The target is a cupredoxin family copper-binding protein from Alphaproteobacteria.

Target sequence: MVTVASVTRAAAPPAAAAVRIDNFTFKDPVVTVKPGTTVTWTNGDDIPHTVVSKDGAFKSKVLDTGDRFSFTFAKPGKFGYYCSLHPHMTGTIIVRA

Starting binder, a nanobody numbered sequentially along its chain: EVQLLESGGGEVQPGGSLRLSCAASGFTFDDFQMSWYRQAPGKQREWVSVIVPDGITEYAESVKGRFTISRDNAKNTLYLQMSSLRAEDTAVYYCAKDGFDRRSGRKKGNNYWGQGTLVTVKP

Every structure and effect described here is predicted, and none rests on measured binding.

What happens when the binder's CDR3 takes p.Phe100Leu and p.Lys107Met?

The modelled interaction gets much weaker. In the starting binder, Phe100 rests against target Phe24 and His86, while Lys107 lies on Phe24 and hydrogen-bonds to target Asn23. The mutant cannot be placed reliably, and neither edit can be blamed alone.

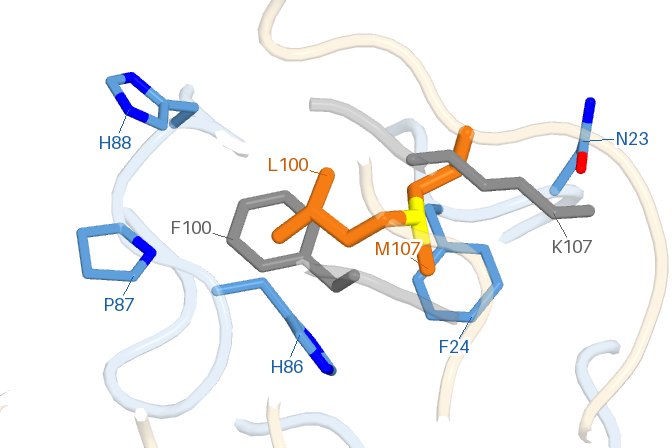
The edits p.Phe100Leu and p.Lys107Met near target Asn23, Phe24 and His86, with old side chains gray, new ones orange and target residues blue. Here and below, any dashes link polar atoms that lie close in one sampled model; only those that persist from model to model count as bonds in the text.

How does p.Gln33Asn in CDR1 fare alongside p.Arg102Tyr in CDR3?

This mutant scores far above the start and becomes the running best. The shorter Asn33 keeps the hydrogen bond to target His86 and adds one to the backbone of target Leu85. Tyr102 gives up arginine's bond to that backbone but stays against target Pro87. Either edit, or both, may account for the gain.

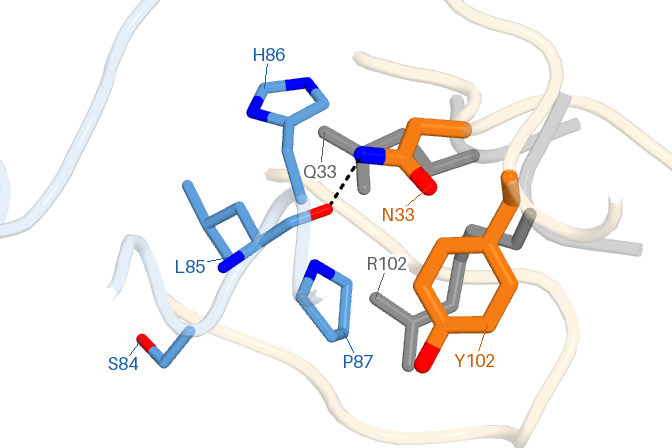
The edits p.Gln33Asn and p.Arg102Tyr beside target Leu85, His86 and Pro87.

What do p.Asn33Leu and the CDR3 edit p.Ser104Thr do?

Their predicted effect is negative. Leucine touches target Leu85 and His86, but its side chain cannot make asparagine's hydrogen bonds, a plausible cost. Thr104, like serine, only grazes target His88, which binder Phe100 now contacts.

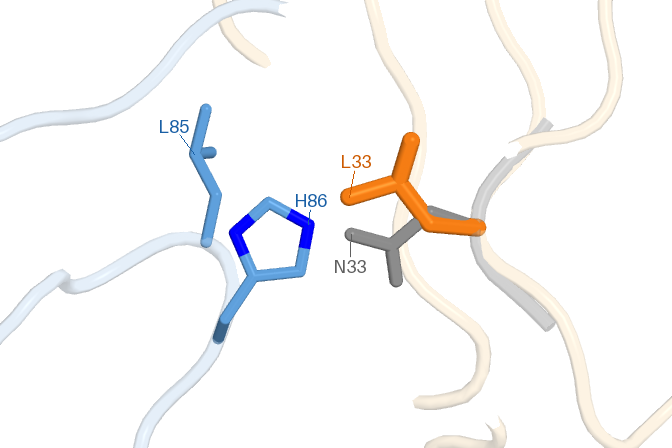
The edit p.Asn33Leu beside target Leu85 and His86.

And p.Asn33Ile together with p.Phe100Tyr?

The pair scores about level with the running best and is not kept. Ile33 leans on target His86 without asparagine's hydrogen bonds, while Tyr100 retains the ring contacts and bonds to the backbone and side chain of target His88. The gain may offset the loss.

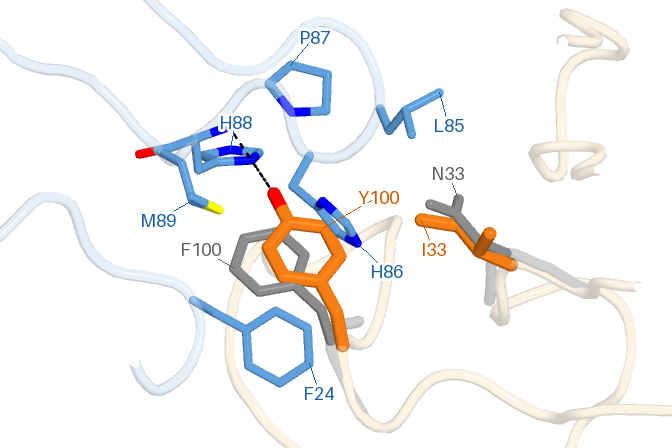
The edits p.Asn33Ile and p.Phe100Tyr near target Phe24, His86 and His88.

What follows from p.Tyr102Gly and p.Ser104Gly?

The calculation strongly disfavors them. Neither glycine holds a lasting contact, so the ring against target Pro87 and the faint touch on target His88 are gone. Glycines may also make CDR3 more flexible and costlier to hold in place.

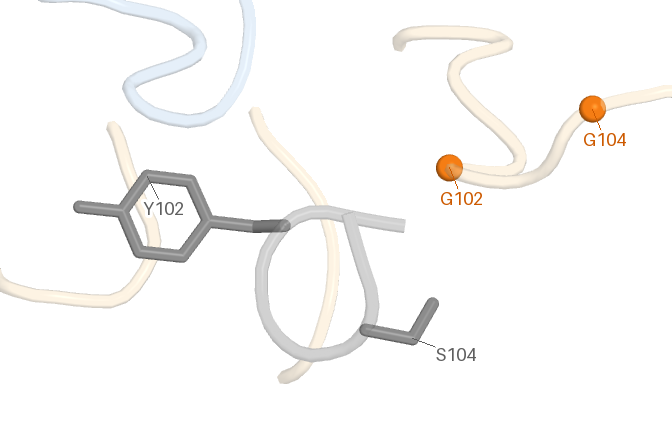
The edits p.Tyr102Gly and p.Ser104Gly, with the old binder laid onto the new pose.

How does CDR3 respond to p.Tyr102Phe and p.Arg103Tyr?

These edits are predicted to be harmless but bring no gain, so the running best stands. Phe102 still covers target Pro87, suggesting that the hydroxyl is dispensable. Binder residue 103 bonds to target His88 through its backbone, which survives the side-chain swap. Binder Asp98 loses contact with target Ile47.

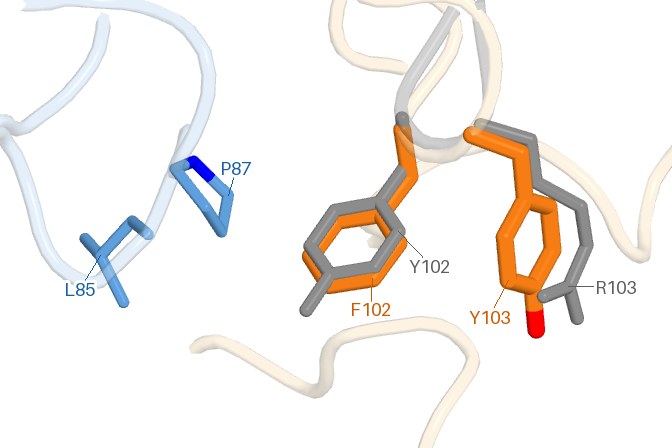
The edits p.Tyr102Phe and p.Arg103Tyr near target Leu85 and Pro87.

What about p.Asp98Tyr with p.Ser104Asp, also in CDR3?

The mutant scores below the running best. Asp98 sits against target Phe24 and Ile47 and hydrogen-bonds to His86. Tyrosine meets target Ile47 and Pro48 without that bond, a likely cost, and binder Lys107 slips off Phe24. Position 104 remains at the fringe of target His88.

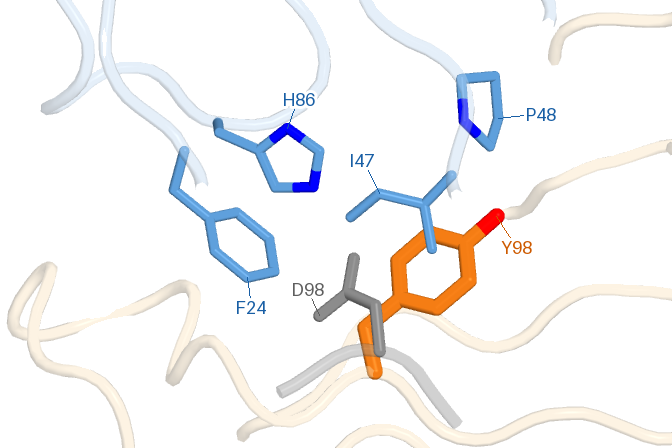
The edit p.Asp98Tyr among target Phe24, Ile47, Pro48 and His86.

Where do p.Val52Tyr in CDR2 and p.Asn111Ser in CDR3 lead?

The predicted effect is strongly negative. Val52 ordinarily touches target Leu85, and Asn111 hydrogen-bonds to target Asp46 while resting on Ile47. Tyrosine could be too bulky or serine too short, but the mutant has no dependable structure to tell these apart.

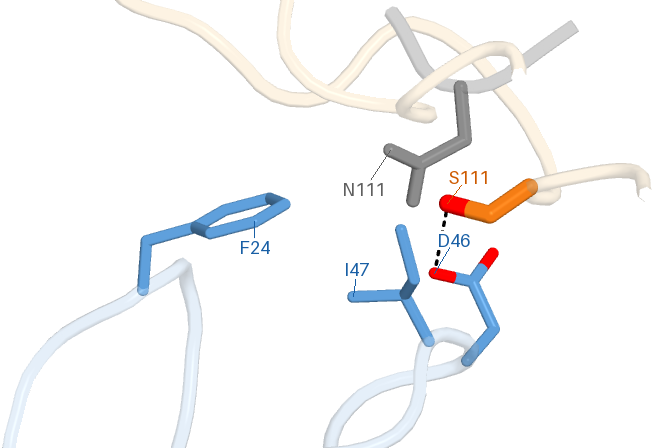
The edit p.Asn111Ser near target Phe24, Asp46 and Ile47.

What does p.Gly99Phe in CDR3 do by itself?

It makes the modelled interaction much weaker. The new ring presses on target Phe24, which glycine only brushes, but binder Val52 parts from target Leu85 and binder Asp98 from target Ile47. A side chain here may disturb how the binder seats.

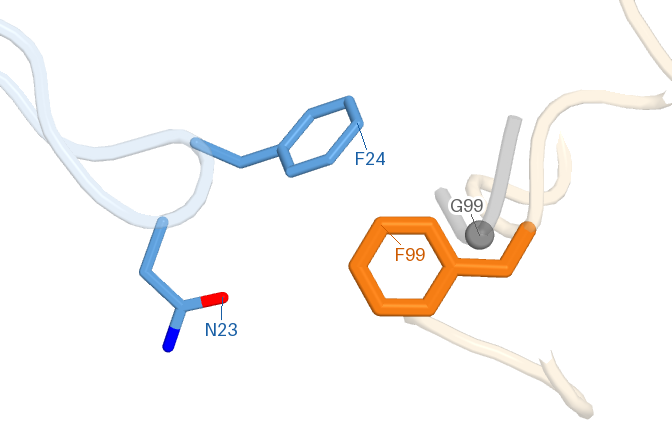
The edit p.Gly99Phe beside target Asn23 and Phe24.

How does a mutant with p.Asp98Ala and p.Tyr102Trp compare?

It is disfavored by the calculation. Alanine loses aspartate's hydrogen bond to target His86 and its contacts with Phe24 and Ile47. Since Trp102 still lies on target Pro87, position 98 is the likelier cause.

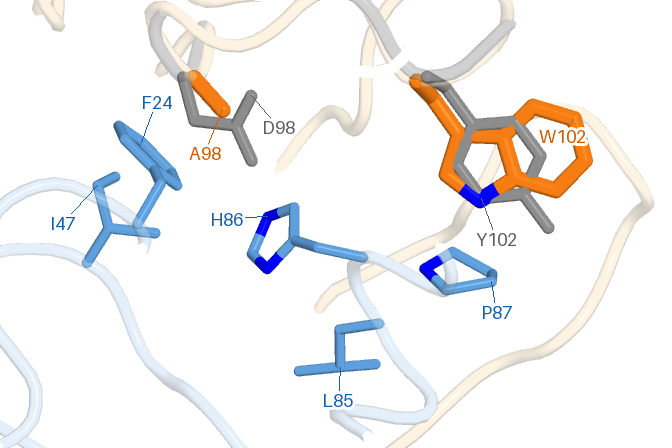
The edits p.Asp98Ala and p.Tyr102Trp near target Phe24, Ile47, His86 and Pro87.

What if the edits are p.Asp98Ser and p.Ser104Gly?

This mutant scores far below the running best. Serine is polar but apparently too short, scarcely reaching target Phe24, Ile47 and His86, and it lacks aspartate's charge. Gly104 loses its marginal contact with target His88 and may also loosen the loop.

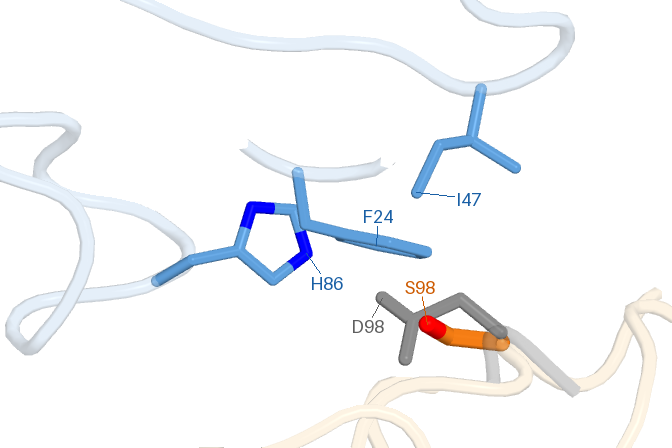
The edit p.Asp98Ser facing target Phe24, Ile47 and His86.

What comes of combining p.Asn33Arg with p.Ser104Asp?

The combination is predicted to be very harmful. No trustworthy arrangement of the complex emerges, so the new contacts are unknown. A long, charged arginine may not fit where asparagine bonds to target Leu85 and His86, though Asp104 could contribute.

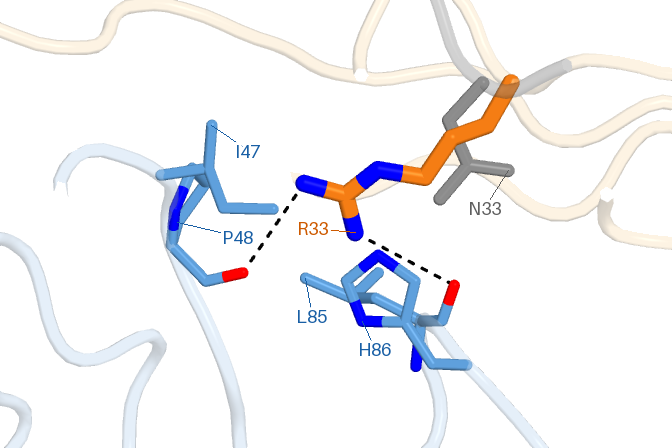
The edit p.Asn33Arg near target Ile47, Pro48, Leu85 and His86.

What is the effect of p.Phe100Gly alone?

It is predicted to be helpful, and the mutant becomes the running best. Phenylalanine's contacts with target Phe24 and His86 shrink to a light touch on Phe24, and the neighbors rearrange. Binder Asp98, Tyr102 and Lys108 settle against target His86, Leu85 and Phe24, respectively. Meanwhile Asp98 leaves Phe24, and binder Asn33 and Lys107 lose their hydrogen bonds to target His86 and Asn23. These exchanges do not clearly explain the gain.

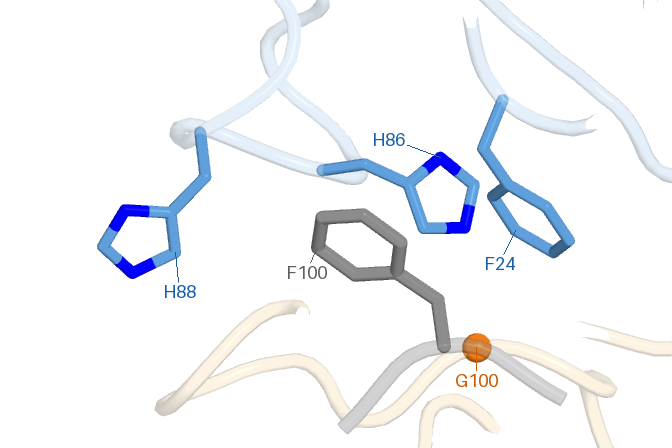
The edit p.Phe100Gly beside target Phe24, His86 and His88.

How do p.Gly99Ile and p.Gly100Tyr play out on this background?

The modelled interaction becomes far weaker. Ile99 meets target Phe24, and Tyr100 reaches target Phe24, His86 and Pro87 and hydrogen-bonds to His88. Binder Asn33 and Lys107 regain their lost bonds. However, binder Trp47 and Lys108 lose their packing against target Asp64 and Phe24, and binder Asn111 its bond to the backbone of target Asp46. Bulk at position 99 may again be unseating distant contacts.

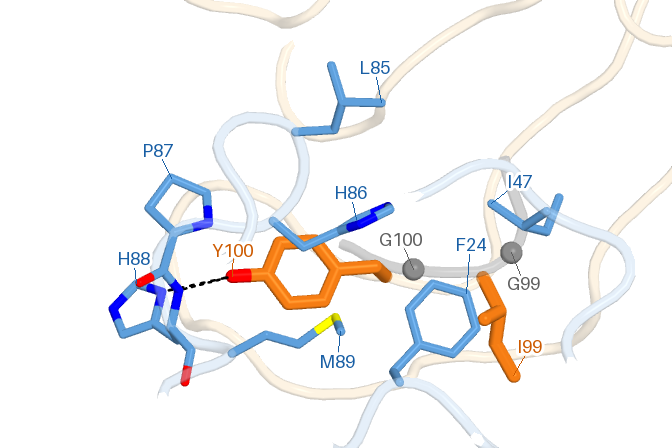
The edits p.Gly99Ile and p.Gly100Tyr near target Phe24, His86, Pro87 and His88.

And p.Gly100Trp paired with p.Ser104Tyr?

The calculation favors this pair, and both edits enter the running best. Tryptophan's broad ring spans target Phe24, His86, Pro87 and Met89, and the residue hydrogen-bonds to the Pro87 backbone. Binder Asp98 and Lys107 return to Phe24, and Lys107 again bonds to target Asn23. In exchange, Asp98 and binder Tyr102 stop pressing on target His86 and Leu85, and binder Arg103 loses its backbone bond to target His88. Tyr104 only skims His88, so tryptophan is the likelier contributor, though the pair does not isolate it.

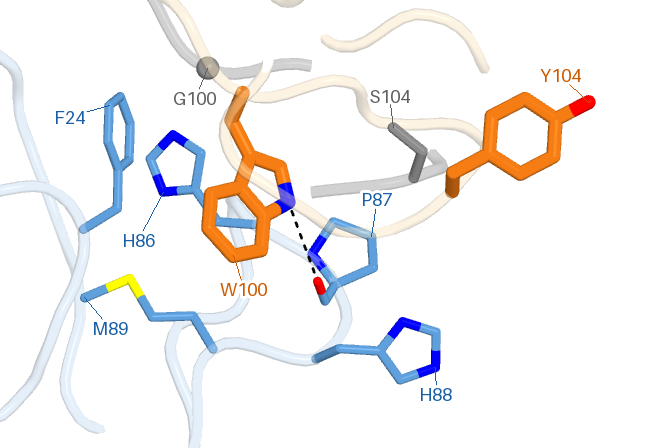
The edits p.Gly100Trp and p.Ser104Tyr near target Phe24, Pro87, His88 and Met89.

What does p.Gly99Met change?

Its predicted effect is negative. Methionine makes fuller contact with target Phe24, and binder Asn33 and Val52 reconnect with target His86 and Leu85, but binder Lys107 loses its bond to target Asn23. Even a flexible side chain seems to suit this spot less than glycine.

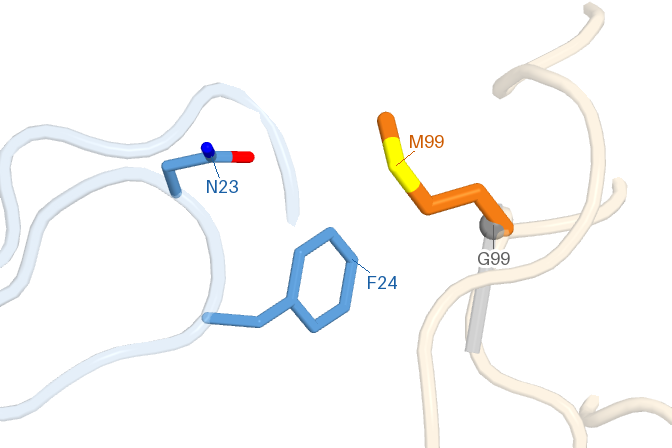
The edit p.Gly99Met beside target Asn23 and Phe24.

How does p.Trp100Leu fare?

It scores below the running best. Leucine holds on to target Phe24 and His86 but misses Pro87 and Met89, along with the backbone hydrogen bond. Binder Asn33, Val52 and Arg103 recover contacts, apparently too little to replace tryptophan's reach and ring NH.

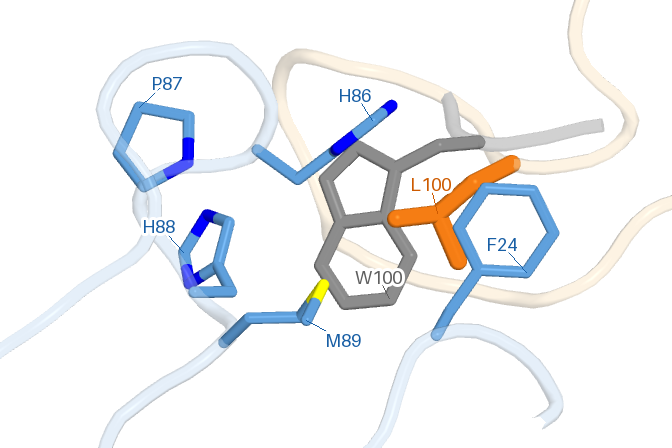
The edit p.Trp100Leu near target Phe24, His86, Pro87 and Met89.

What happens with p.Trp100Tyr and p.Lys107Pro?

The modelled interaction gets weaker. Tyr100 stays on target Phe24 and His86 and bonds to the His88 backbone, but leaves Pro87 and Met89. Pro107 touches Phe24 while losing target Asn23. Either loss could matter, even though binder Asn33 regains its bond to His86.

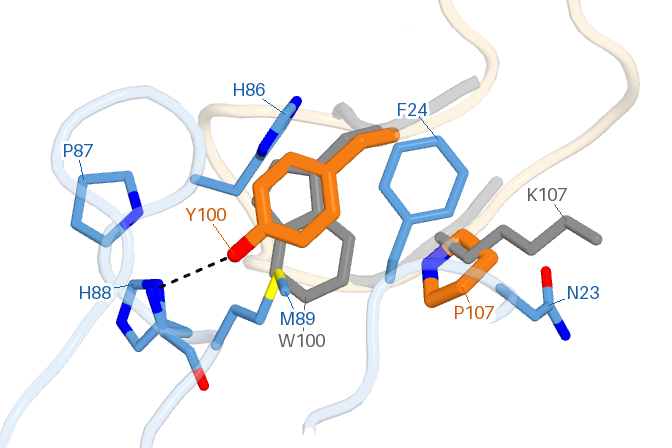
The edits p.Trp100Tyr and p.Lys107Pro near target Asn23, Phe24, His86 and His88.

Which design comes out best overall?

It carries p.Gln33Asn, p.Phe100Trp, p.Arg102Tyr and p.Ser104Tyr, scores far above the start and has a confidently predicted interface.

Its sequence: EVQLLESGGGEVQPGGSLRLSCAASGFTFDDFNMSWYRQAPGKQREWVSVIVPDGITEYAESVKGRFTISRDNAKNTLYLQMSSLRAEDTAVYYCAKDGWDYRYGRKKGNNYWGQGTLVTVKP

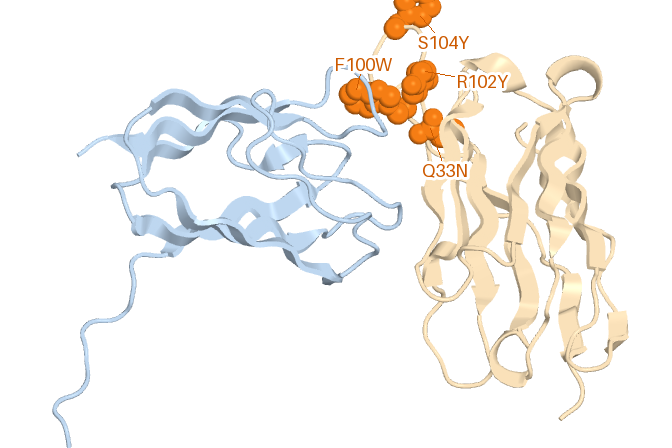
The whole final complex, with the target pale blue, the binder pale orange and side chains that differ from the start as orange spheres.

What does this target want from a binder?

The predictions favor short polar side chains and aromatic rings against the target's loops. Binder Asn33 bonds to the backbone of target Leu85, and binder Asp98 to target His86. Tryptophan is preferred at binder position 100, bridging target Phe24 and the loop from His86 to Met89, although size alone is no guide, since glycine outscores phenylalanine there. Position 102 appears suited to tyrosine or phenylalanine over target Pro87.

Around this core, binder Lys107 and Asn111 supply hydrogen bonds to target Asn23 and Asp46. The binder's framework residues Tyr37, Trp47 and Trp113, with Val50 and Glu58 of CDR2, cover target Asp46, Ile47, Pro48, Val62, Asp64 and Leu85, though no mutant tests them.

The predictions disfavor bulky replacements for binder Gly99, even when they add contact. On the less certain evidence of paired edits, they also argue against replacing Asp98, Lys107 or Asn111, placing leucine or arginine at 33, and putting glycines at 102 and 104.